Student: A phenylalanine on one of the target's helices sits in the middle of this site. The target is a bacterial PIN domain-containing protein: MGQKRQTINRLPTVFIDSSVFFTAVNSPTGGSSKVFSLSREKFYLITSKVVLAETERNIRKKLLSFHLDRFFMLVNKLEVLEQLPNEKLIKKAEQAIVKKDAVILSEAKQAQADYLLTLDIKHFKTKKAKKFVMPTQIVTPKELLQ

The starting binder is an antibody Fv: VH: EVQLVESGGGLVQPGGSLRLSCAASEFTFSTKAMSWVRQAPGKGLEWVSVINQLGYAFYADSVKGRFTISRDNSKNTLYLQMNSLRAEDTGVYYCARLRFGLLDYWGQGTLVTVSS VL: DIQMTQSPSSLSASVGDRVTITCQASQDVSNYLNWYQQKPGKAPKLLIFDVSNLQTGVPSRFSASGSGTDFTFTISSLQPEDIATYYCHQNLNYVSTFGQGTRLEIK

A model of the two together, with the target as the first chain:
Amino acid sequence: MGQKRQTINRLPTVFIDSSVFFTAVNSPTGGSSKVFSLSREKFYLITSKVVLAETERNIRKKLLSFHLDRFFMLVNKLEVLEQLPNEKLIKKAEQAIVKKDAVILSEAKQAQADYLLTLDIKHFKTKKAKKFVMPTQIVTPKELLQ
Amino acid sequence: EVQLVESGGGLVQPGGSLRLSCAASEFTFSTKAMSWVRQAPGKGLEWVSVINQLGYAFYADSVKGRFTISRDNSKNTLYLQMNSLRAEDTGVYYCARLRFGLLDYWGQGTLVTVSS
Amino acid sequence: DIQMTQSPSSLSASVGDRVTITCQASQDVSNYLNWYQQKPGKAPKLLIFDVSNLQTGVPSRFSASGSGTDFTFTISSLQPEDIATYYCHQNLNYVSTFGQGTRLEIK
């Protein structure tokens, strides 16, 4: 814990991946949902259009219409990135993680987030993925909330 | 600096229609939710509608079924189609940008007058 | 829709006075409660978000508190430039609502 004042511009930036977003929609009392409830209080939450699209598709496929309403409520708790796709960075990310996750990994690095928040430990918490995204730390909701 | 400029207001008879436009500049329009808020003469603010980054629209009960919010991200423009207008729809209509569900930038408004 | 009721609807105070405005929601809005200022002839602007956080550039004489259904907005020492109408605003869900406003004047 540093000696710096907590302000919204000095809060840790947390890039939300689709696994965390989906879980926050599906499980209102879990750790993923808790991270959203601390938006602008303890964390500056960010994500991308890719994550939003993937999360919406998964909710439509696997959950009910009222979960989609909750999804839209949670979108209000974060900033959607203004960045343009960086195709060179995505191509490099494909060497560090499976292709389906490379866009998300590259977006977290491009955003210079302090944390990439995920529940997909198998794909994201590998040596290659961690090294690629440094200094961004890849964490779970449990780890972030400690 | 963020700029929001409304247009399309005017005088219209009850039962008529009007389409408002809001030209947005100096920010990435497609990543922001956008809202319309109105204010009757001498009255308070009334939230009208929002359209989110995914194109989903939500409305106040007072306008549901009569008003349609839409956006054209290629033109950085927000729209409000107002049908079946009533005298109580008279007011200044503001375009506003949302961040974190907060209306952080507002246009100067466009006046809609519904009168016979 | 969630209804927001402000008190008082108008008030008059002297420069240097402490001013308090209350806002009550028809149902629990948790911490999703914000305050806007509208000066005569101008568009509204955000002053306070998430109950008590001051927007950038807002003077420290402005403050607010509350939770759930009951919220309070305070100006610790009224200044002439604070002549405005003040609105509470809830954004719990994708449908938001404003209070009816409190018009503040200087005696």

What surrounds that ring?

Tutor: With each chain numbered sequentially, it is the target's F72, and heavy Y56 and F58 lie against it. Nearby, heavy F100 rests among the target's R40, Y44 and K77 to E79. All structures and binding changes here are computed, not measured.

Student: Might heavy T31Y be expected to bind more poorly?

Tutor: Yes, poorer binding is expected. In CDR-H1, threonine fits against the target's V80 and E82. Tyrosine also reaches K49 and L81, but heavy Q53 loses V80, so the ring may crowd its neighbours.

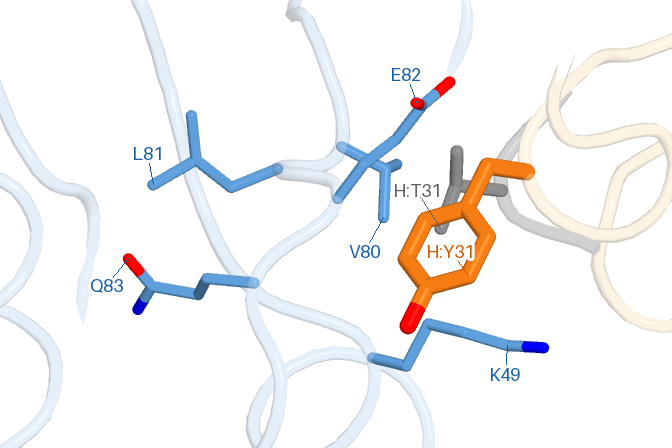
Heavy T31Y by the target's K49, V80 and E82, with the old side chain gray, the new orange and target residues blue. Here and below, any dashes link polar atoms that lie close in one sampled model; a bond that most other predictions lack is treated as absent in the text.

Student: Is heavy T31N a good or bad idea for binding?

Tutor: Bad; predicted binding drops. Asparagine hydrogen-bonds to the target's L81 backbone but gives up the packing on V80 and E82, which is probably worth more.

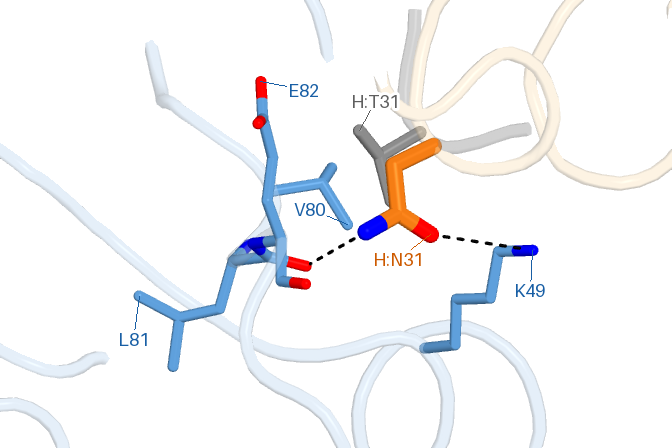
Heavy T31N near the target's V80, L81 and E82.

Student: Does heavy L54K bind more tightly than the baseline?

Tutor: No, it is predicted to be far weaker. This CDR-H2 leucine nestles against the target's L52 and F71. Lysine yields no reliable pose, so its contacts are unknown, but a charge plausibly suits that greasy patch badly.

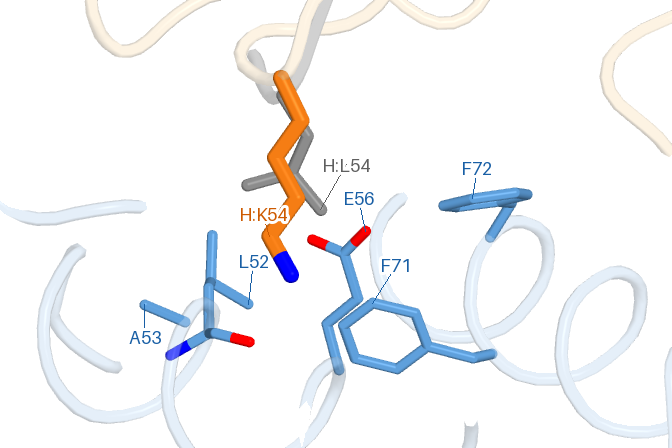
Heavy L54K laid onto the baseline pose, by the target's L52, E56 and F71.

Student: What happens with heavy R99L and F100H together?

Tutor: Binding probably deteriorates sharply. In CDR-H3, arginine pairs with the target's E79 and hydrogen-bonds to Y44, while phenylalanine fills the adjoining surface. The variant cannot be placed with confidence, and neither edit can be blamed alone.

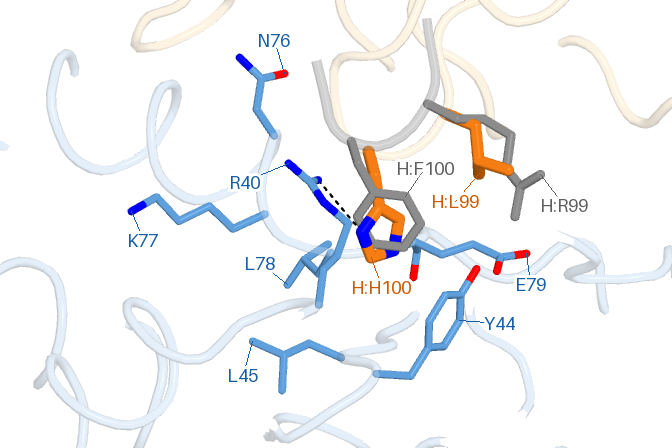
Heavy R99L and F100H by the target's R40, Y44 and E79.

Student: If I introduce heavy L54I and F100M, does binding go down?

Tutor: Yes, in the prediction. Isoleucine keeps the target's L52 and F71 and adds E56. Methionine keeps most of the ring's contacts but loses K77, and heavy K32 loses its salt bridge to E79. Either edit could be responsible.

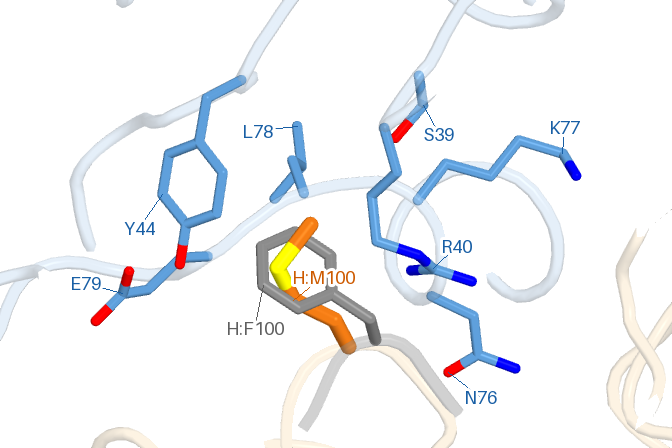
Heavy F100M among the target's R40, Y44, K77 and E79.

Student: Might heavy F100L with light Y32D bind more poorly?

Tutor: No, binding should be similar, so the baseline stays. Leucine also loses the target's K77. In CDR-L1, aspartate replaces tyrosine's hydrogen bond and packing on K77 with salt bridges to K77 and R40. The pose shifts, and gains may offset losses.

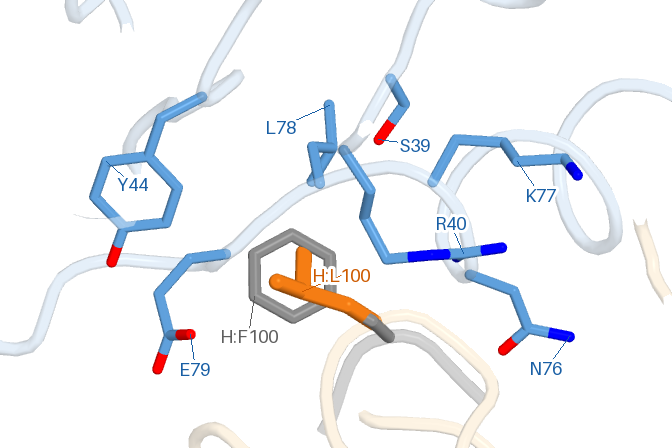
Heavy F100L among the target's R40, Y44, K77 and E79.

Student: Is heavy L54V a good idea?

Tutor: No, predicted affinity falls steeply. Valine only grazes the target's L52 and E56 and loses F71. Being hydrophobic is apparently not enough without leucine's reach.

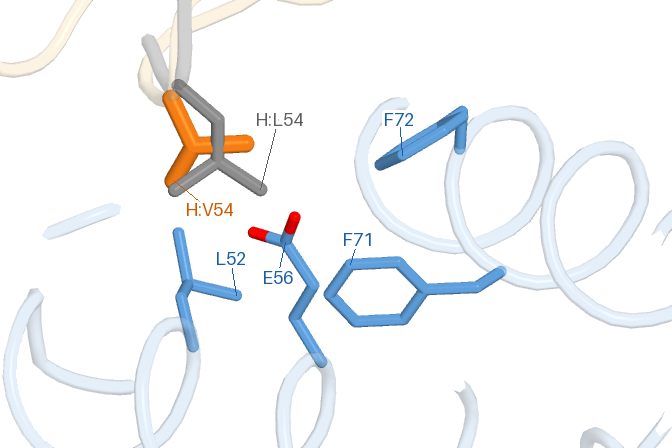
Heavy L54V facing the target's L52, E56 and F71.

Student: Does heavy R99Q with light Y94H bind more tightly than the baseline?

Tutor: Yes, it is predicted to, and both edits carry forward. Glutamine gives up arginine's bonds to the target's Y44 and E79, and heavy K32 loses E79 too. In CDR-L3, histidine keeps tyrosine's packing on D69, adding F72 and a hydrogen bond to the D69 backbone. Credit cannot be divided, but the E79 salt bridges look dispensable.

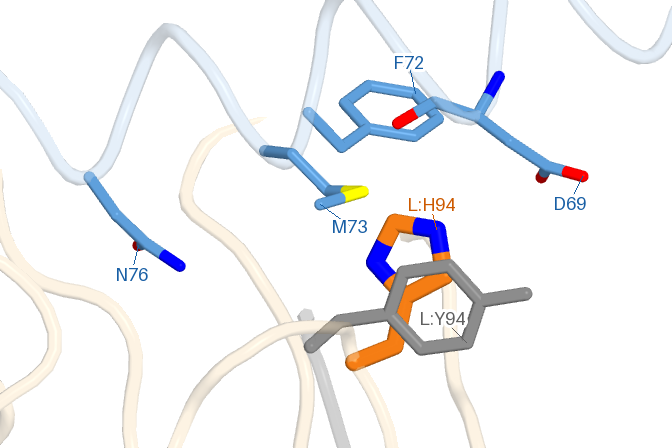
Light Y94H beside the target's D69 and F72.

Student: What happens when this baseline carries heavy T31S?

Tutor: Binding probably deteriorates. Threonine now packs on the target's K49, V80 and E82, whereas serine merely brushes the last two, and the pose shifts. The missing methyl group may help seat the loop.

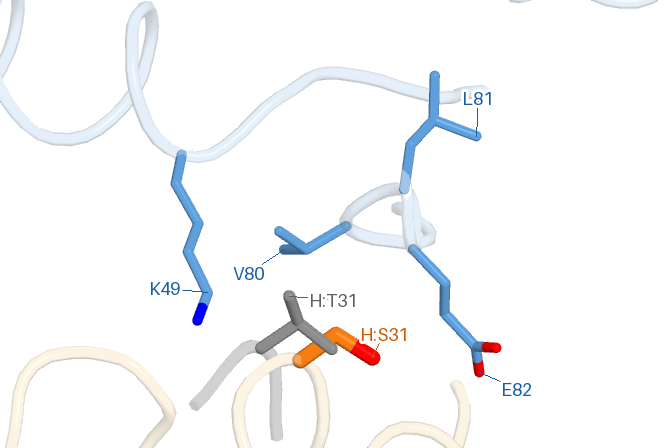
Heavy T31S near the target's K49, V80 and E82.

Student: If I introduce light H94N, does binding go down?

Tutor: No, predicted binding goes up, making this the baseline. Asparagine keeps the hydrogen bond to the target's D69 backbone with less packing on D69 and F72. A compact donor may fit more easily, though the contacts alone don't explain the gain.

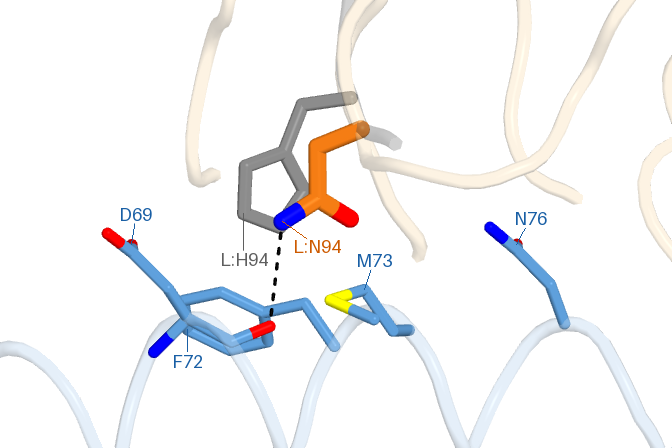
Light H94N beside the target's D69 and F72.

Student: Might heavy T31S bind more poorly in this background?

Tutor: No, binding should be similar, and threonine stays. Serine loses the target's K49 but this time holds V80. That may explain the difference, although asparagine and tyrosine suggest that this position is sensitive to overall fit.

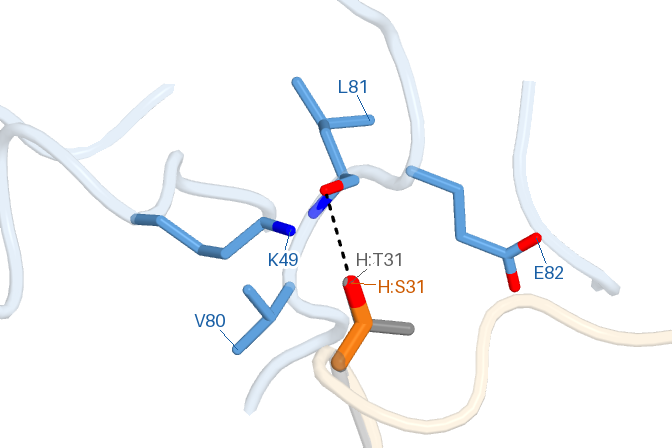
Heavy T31S by the target's K49 and V80.

Student: Are light Y32D and N94Y together a good or bad idea?

Tutor: Bad; modelled binding drops sharply. Aspartate trades tyrosine's hold on the target's K77 for a salt bridge, without reaching R40 this time. Tyrosine at light 94 packs on D69 and M73 but forfeits the backbone hydrogen bond. That loss is a plausible cause, though this step doesn't isolate it.

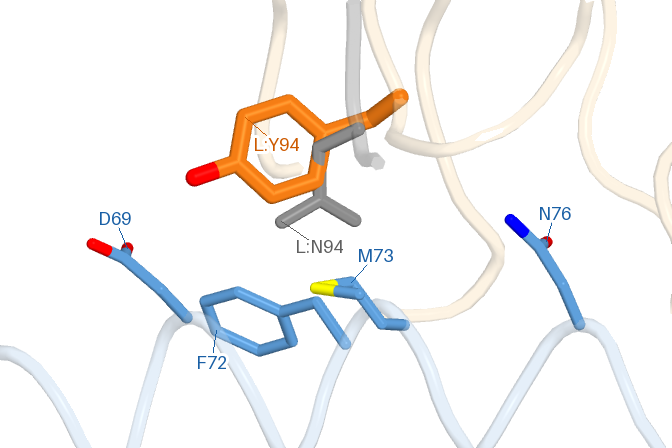
Light N94Y by the target's D69, F72 and M73.

Student: Does heavy N52F bind more tightly than the baseline?

Tutor: Yes, tighter binding is predicted, and the edit is kept. Asparagine hardly reaches the target's F72, while phenylalanine covers F72, V75 and N76. CDR-H2 resettles: heavy L54 leaves F71 and F72 for A53, and heavy Y56 loses its hydrogen bond to E56. Burying more of the helix's nonpolar face probably outweighs those losses.

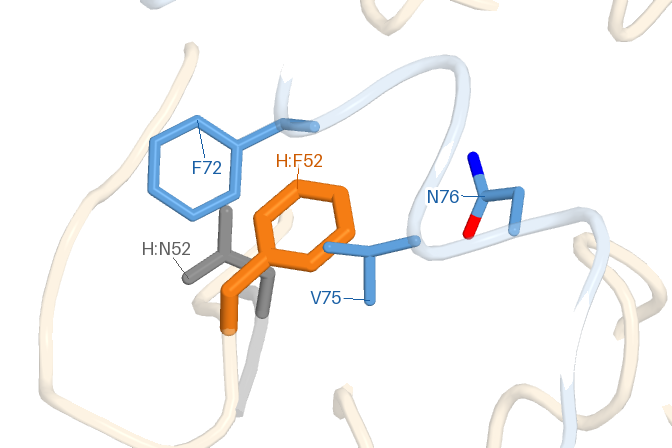
Heavy N52F against the target's F72, V75 and N76.

Student: What happens with light F49R?

Tutor: Binding probably stays level, so the baseline stands. This framework phenylalanine only skims the target's M1 and R40. Arginine puts a like charge near R40, which water may screen at this edge.

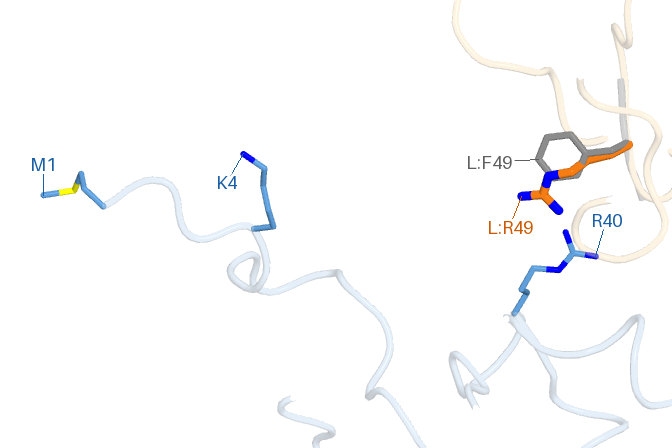
Light F49R near the target's M1, K4 and R40.

Student: If I introduce heavy L54I and F100H, does binding go down?

Tutor: Yes, a large drop is predicted. Isoleucine moves off the target's L52 and A53 onto E56 and F72. Histidine gains a backbone hydrogen bond to R40 but loses M1 and K77. Both edits plausibly weaken nonpolar packing, in unknown shares.

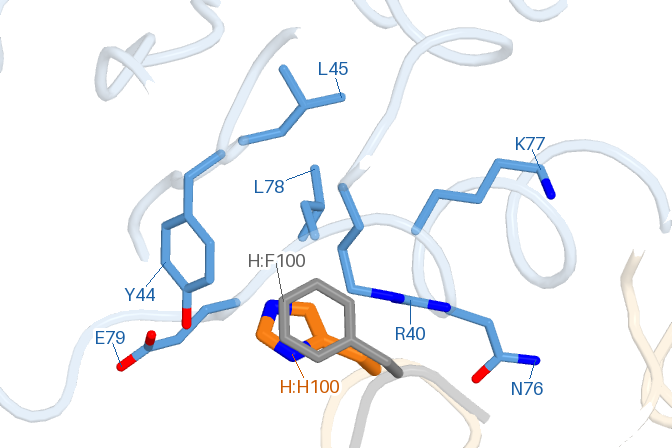
Heavy F100H among the target's R40, Y44, K77 and E79.

Student: Which design is best overall?

Tutor: The one with heavy N52F, heavy R99Q and light Y94N, confidently posed and predicted to bind far better than the start: VH: EVQLVESGGGLVQPGGSLRLSCAASEFTFSTKAMSWVRQAPGKGLEWVSVIFQLGYAFYADSVKGRFTISRDNSKNTLYLQMNSLRAEDTGVYYCARLQFGLLDYWGQGTLVTVSS VL: DIQMTQSPSSLSASVGDRVTITCQASQDVSNYLNWYQQKPGKAPKLLIFDVSNLQTGVPSRFSASGSGTDFTFTISSLQPEDIATYYCHQNLNNVSTFGQGTRLEIK

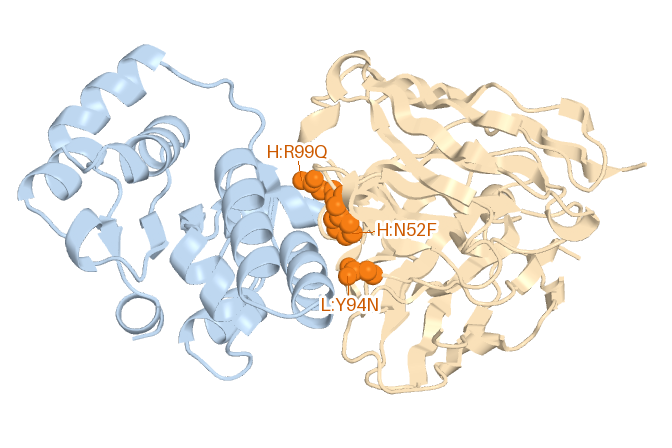
The final complex, with the target pale blue, the binder pale orange and side chains that differ from the start as orange spheres.

Student: So what does this target want?

Tutor: The predictions favor aromatic cover around its F72, from heavy F52, Y56 and F58, and leucine at heavy 54 against its L52. They favor a compact hydrogen-bond donor at light 94 for the D69 backbone, and threonine at heavy 31 against V80.

Phenylalanine at heavy 100 spans the target's R40, Y44 and K77 to E79, though leucine is tolerated alongside light Y32D. At the edges, heavy K32 pairs with E82, light D50 pairs with R40, and light Y32 hydrogen-bonds to K77. Heavy 99 appears not to need a charge.

The predictions argue against lysine or valine at heavy 54 and tyrosine or asparagine at heavy 31. Isoleucine at heavy 54, histidine at heavy 100 and a return to tyrosine at light 94 are also suspect, though each appears only alongside another edit.